# Variants of a minibinder against a Hypocreales protein

The target was a Hypocreales protein, or possibly one domain of it, listed as "Chromosome 3, complete genome".

Target sequence: MDQPTIPILTISLSRHLHGRDINEELKEEWSKAKVSSTTASRFTNVGFDLNADGSNLGVLKTKLEEREWSGVIIGWCTRGNIEFTELFESVVAVCVDYALLRKQGNTSLKEPKLIFCRGPQDLINATLRNFPSDN

Starting binder sequence: MSVKERLKRIVEEEKANGKLSDETIKELLEVLEEVEDEKVLAFYIRQFEQVKGDPSVQVLARVAIRHLERLLN

Nothing was measured: all structures and effects on binding were predicted by a model.

## Binder helix 3 and the surface opposite

V40L+Y44A+Q47F made predicted binding weaker than in the starting design. In binder helix 3, V40 and Y44 had grazed target L100 and V96, respectively, while Q47 had hydrogen-bonded to the backbone of target L114. Phenylalanine cannot make that bond, and alanine offers little packing surface. Either might have mattered, but the variant could not be placed reliably on the target.

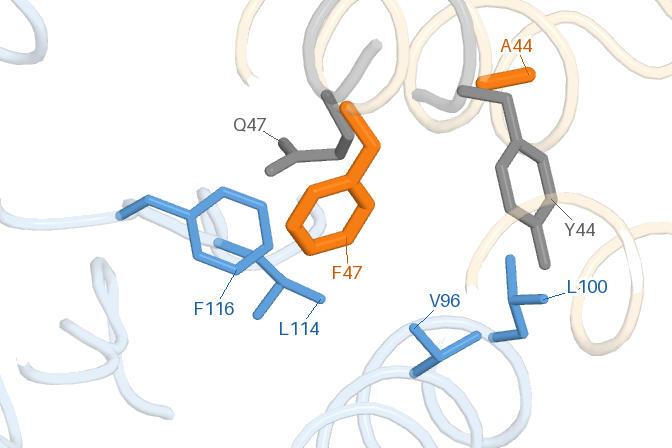
Binder Q47F and Y44A, with old side chains in gray, new ones in orange, and target V96, L100, L114 and F116 in blue. The close-ups each come from a single predicted structure, whose polar contacts are dashed; the discussion ignores those that don't recur across predictions.

Given V40Q+Q47V+Q50Y, the variant was expected to fall short of the running best in binding the target. Binder Q47 and Q50 had both hydrogen-bonded to the backbone of L114, in a target strand. An exposed strand backbone suits amide side chains, so removing both was a plausible cost, although the new contacts were uncertain and V40Q could have contributed.

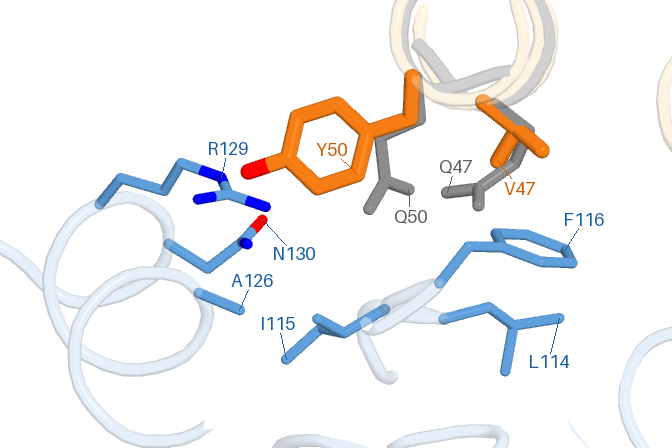
Binder Q50Y and Q47V, overlaid on the earlier pose, with target L114, I115 and F116.

Once Y44F was made, the modelled interaction with the target was strengthened. Binder Y44 had only brushed target V96, whereas F44 settled against both V96 and L100 on the target's helix. The change removed just a hydroxyl, which probably let the ring enter this nonpolar patch without burying a polar group. This variant became the running best.

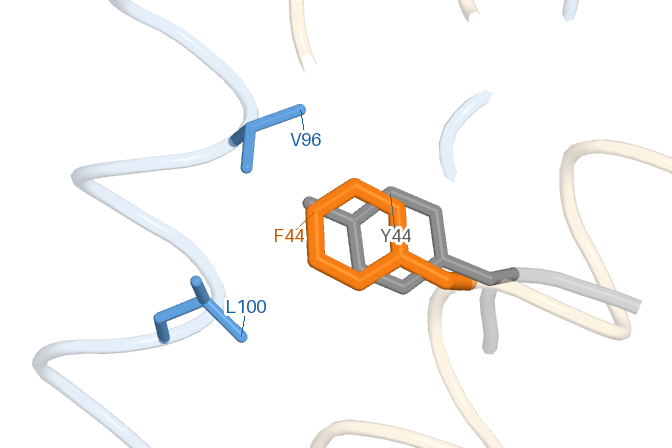
Binder Y44F with target V96 and L100.

According to the model, R46M+Q50H+R70K likely diminished binding. In the running best, binder R46 and R70 formed salt bridges with target E111 and D97, respectively, and binder Q50 now hydrogen-bonded to the backbones of both target L114 and F116. Methionine removed a charge, and histidine altered the reach of the hydrogen-bonding atoms. Without a dependable structure, the cause stayed open.

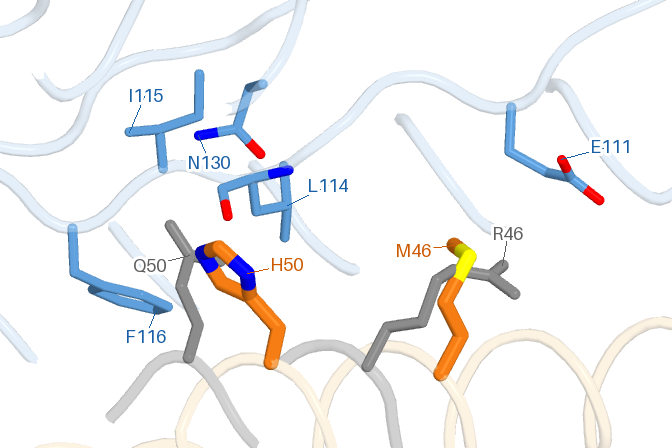
Binder Q50H and R46M with target E111, L114, I115 and F116.

## Binder helix 4 and its neighbors

In the Q50M+R62Y+R66Y variant, predicted recognition of the target was far poorer. In binder helix 4, R62 had formed a salt bridge with target E89, while R66 had only skimmed target A93. The variant gave up both charges and the strand-binding amide of binder Q50. These losses may have added up, but the model did not settle on a binding arrangement.

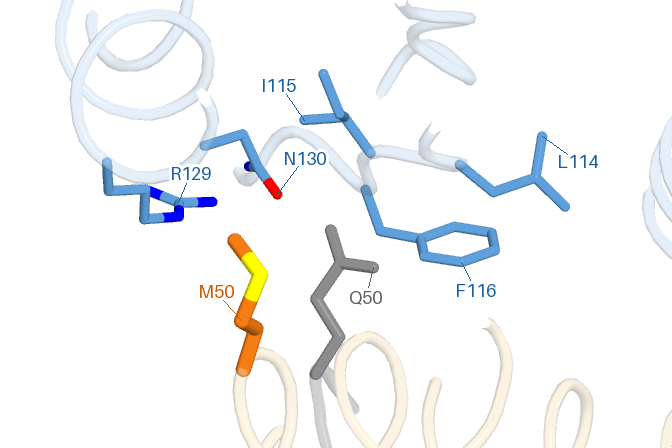
Binder Q50M with target L114, I115 and F116.

Adding L60G+R62K+R70I to the binder was expected to make binding much weaker. Binder L60 had made only marginal contact with target V92, but glycine tends to destabilize a helix. Isoleucine could not replace the salt bridge from binder R70 to target D97, while lysine kept the charge that had faced target E89. The variant's placement was unreliable, and no single change could be blamed.

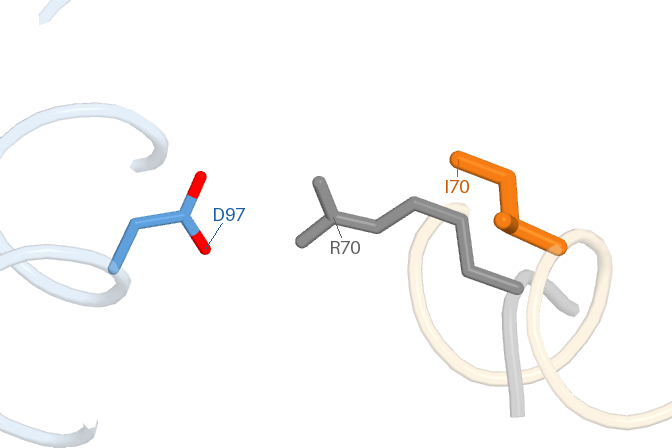
Binder R70I, overlaid on the earlier pose, with target D97.

F43I+F44W+V63L made computed binding much weaker. Binder F43 had lain across target V96, A99, L100, E111 and L114, with F44 beside it, and binder V63 had rested on target V92, A93 and V96. All the replacements were hydrophobic, which suggested that this surface needed particular shapes as well as nonpolar character. How the new side chains sat remained unresolved.

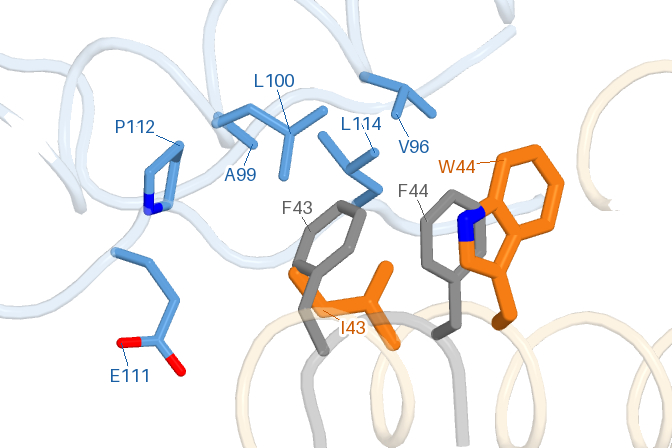
Binder F43I and F44W with target V96, A99, L100 and L114.

Given R70K, the variant was expected to roughly equal the running best in binding the target. The salt bridge from binder R70 to target D97 dwindled to a glancing contact with lysine. Either that bridge contributed little, or a positive charge nearby was enough. The result also made R70K a less likely cause of the loss with R46M+Q50H+R70K. The running best kept R70.

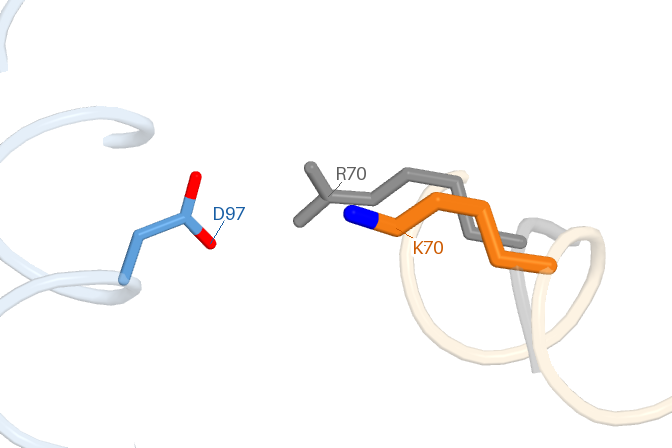
Binder R70K with target D97.

Once R46N+Q50H+R66H was introduced, the predicted interaction with the target was undermined. Asparagine lacked the length and charge with which binder R46 had paired with target E111, and histidine might not have reproduced the bonds from binder Q50 to the target's strand. No trustworthy geometry emerged. Both variants containing Q50H had lost ground, but both had also replaced R46.

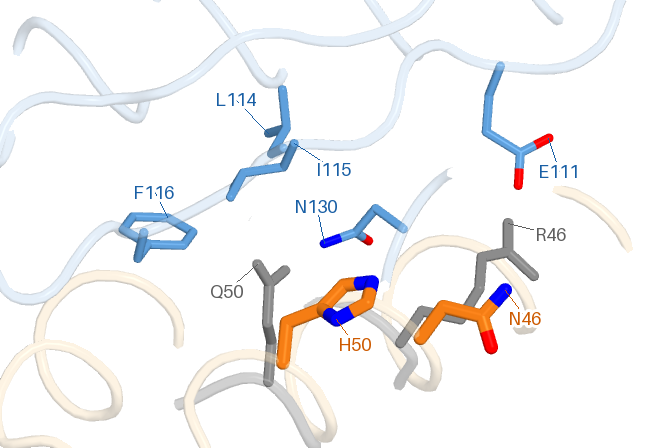
Binder Q50H and R46N with target E111, L114, I115 and F116.

From what the model indicated, R62Q likely diminished binding. Binder R62 had both lain against target E89 and formed a salt bridge with it, whereas Q62 hardly reached it. As the only change, this supported the inference that a long, positive side chain suited this acidic spot better than a shorter, neutral one.

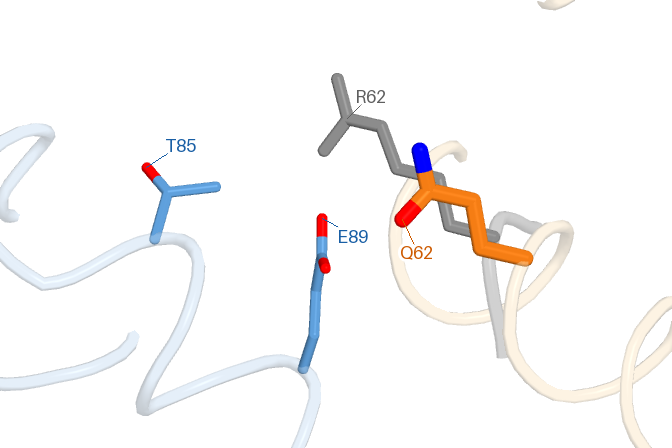
Binder R62Q with target T85 and E89.

In the S56Y+L60Y+R62Y variant, modelled recognition of the target was far poorer. The small binder S56 had nestled against target F88, and binder L60 had just reached target V92. Three bulky rings may have crowded this end of helix 4, and R62Y also removed the charge paired with target E89. The computed complex was too uncertain to confirm either explanation.

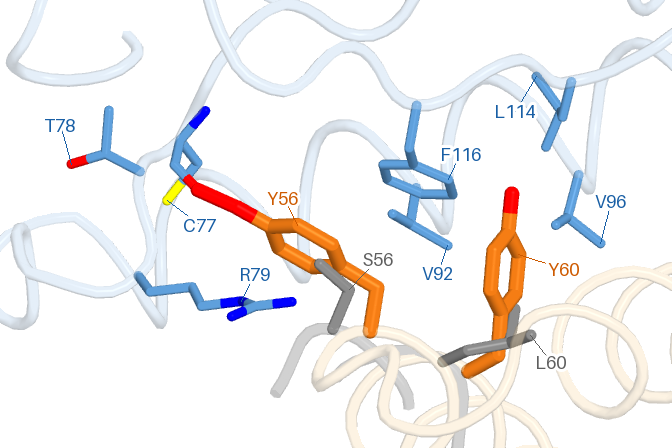
Binder S56Y and L60Y with target R79, V92, V96 and F116.

## Binder loops and the central contacts

Adding K19G to the binder was predicted to leave binding about the same. Position 19 lay in a binder loop, where neither lysine nor glycine made lasting contact with the target. The loop apparently tolerated the lost charge and added flexibility. The change was not carried forward.

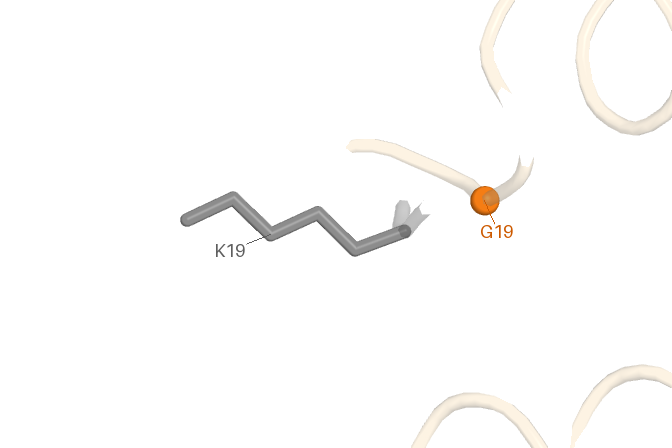
Binder K19G, with no target residue close enough to draw.

Q50L made predicted binding weaker. Binder Q50 had hydrogen-bonded to the backbones of target L114 and F116 while leaning on I115 and F116. Leucine is similar in size, but its side chain cannot form hydrogen bonds. Although its contacts could not be established, this isolated change pointed to a need for the amide, consistent with the variants carrying tyrosine, histidine or methionine there.

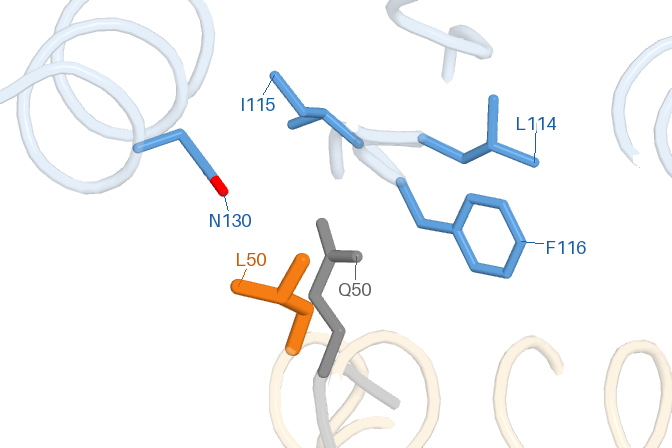
Binder Q50L with target L114, I115 and F116.

Given V59Y, the variant was expected to fall far short of the running best in binding the target. Binder V59, in helix 4, had fitted against target F88 and E89. The model found no convincing placement with tyrosine. Most likely, the space between the helices suited a compact side chain and could not accept a large ring.

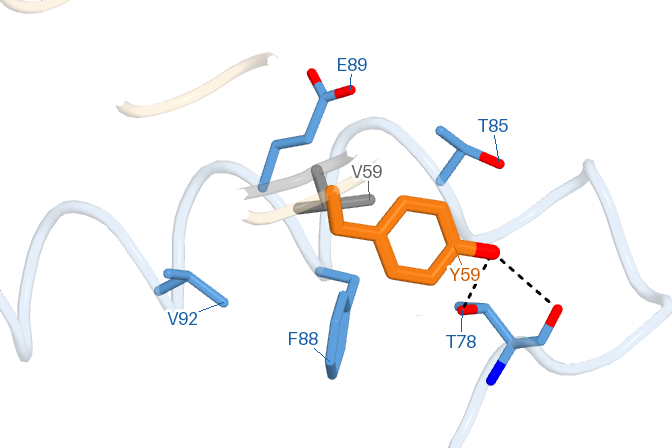
Binder V59Y with target T85, F88, E89 and V92.

Once F43N+V59F+V63K was introduced, the computed interaction with the target was severely undermined. Binder F43 and V63 had covered the nonpolar surface around target V96, where an amide or a charge would be costly to bury. V59F again put a ring at the binder position facing target F88. Each was a plausible liability, but the new contacts were indeterminate.

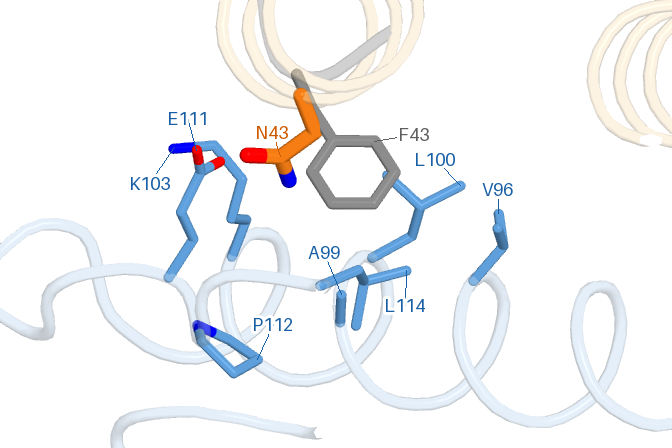
Binder F43N, overlaid on the earlier pose, with target V96, A99, L100 and L114.

By the model's account, R46P+D54N+S56T likely diminished binding. Binder R46 and the loop residue D54 had formed salt bridges with target E111 and R79, respectively, and neither replacement held a steady contact. Binder T56 kept serine's contact with target F88 and added F116, but binder F43 lost its packing against target L100, perhaps because proline disturbed helix 3. The losses seemed to outweigh the added contact.

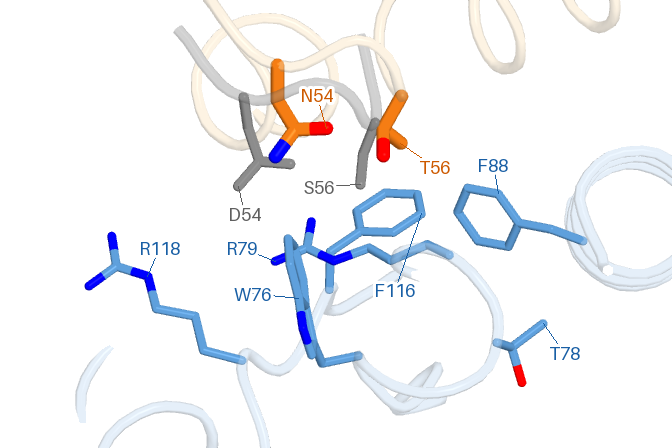
Binder S56T and D54N with target R79, F88 and F116.

## The rim of the interface and beyond

In the H67F variant, predicted recognition of the target was better. Binder H67, in helix 4, had scarcely met target L100, whereas F67 pressed against both L100 and L101. As with Y44F, a less polar ring appeared to suit the aliphatic face of the target's helix. This variant, carrying Y44F+H67F, became the running best.

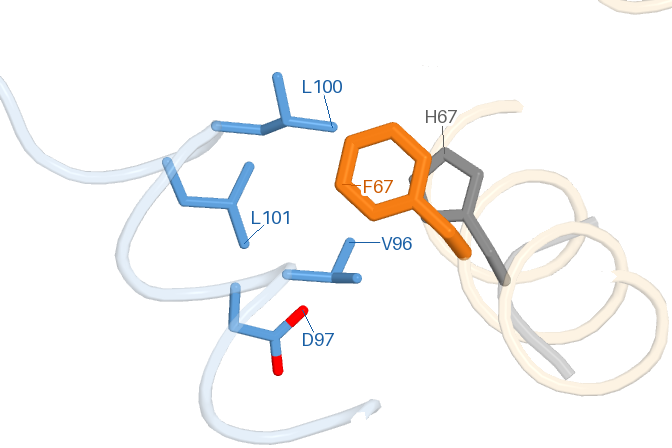
Binder H67F with target V96, D97, L100 and L101.

Adding K19I+T24A+E27I to the binder was expected to make binding tighter. Binder position 19, in a loop, and positions 24 and 27, in helix 2, had no persistent target contact before or after. Elsewhere, binder F67 gained packing against target V96, and binder K39 came near the like-charged target K103. An indirect effect through the binder's fold was possible, but contacts at the changed positions did not explain the gain. All three changes were kept together.

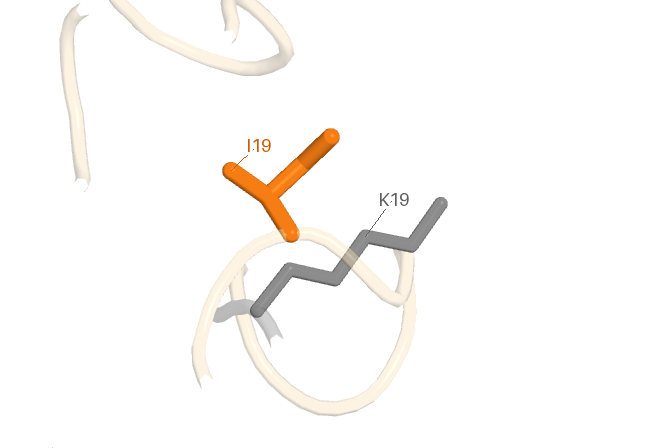
Binder K19I, with the old binder overlaid on the new pose and no target residue close enough to draw.

## The interface as a whole

The best design overall carried K19I+T24A+E27I+Y44F+H67F. It was predicted to bind far better than the starting design, and its interface was modelled with confidence.

Final binder sequence: MSVKERLKRIVEEEKANGILSDEAIKILLEVLEEVEDEKVLAFFIRQFEQVKGDPSVQVLARVAIRFLERLLN

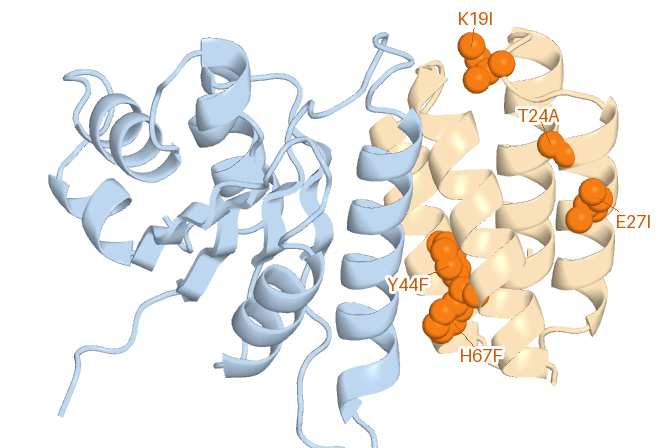
The final complex, with the target in pale blue, the binder in pale orange, and side chains that differ from the start as orange spheres.

The predictions favored a binder that covered the target's hydrophobic helix around V96 and L100 with phenylalanines at positions 43, 44 and 67, the last two supported by single changes. Compact valines at binder positions 59 and 63 continued that packing toward target F88 and V92. At the target's strand, the predictions favored binder Q50, whose amide bonded to the backbones of L114 and F116.

Among the surrounding charges, binder R62 opposite target E89 had the clearest support. Binder R46, D54 and R66 paired with target E111, R79 and E89, respectively, but were never changed alone, and binder position 70 accepted arginine or lysine near target D97. The predictions argued against a large ring at binder position 59, loss of the amide at 50 and a neutral residue at 62. On evidence from combined changes only, they also disfavored polar or reshaped side chains in the hydrophobic center, and glycine or proline within the binding helices.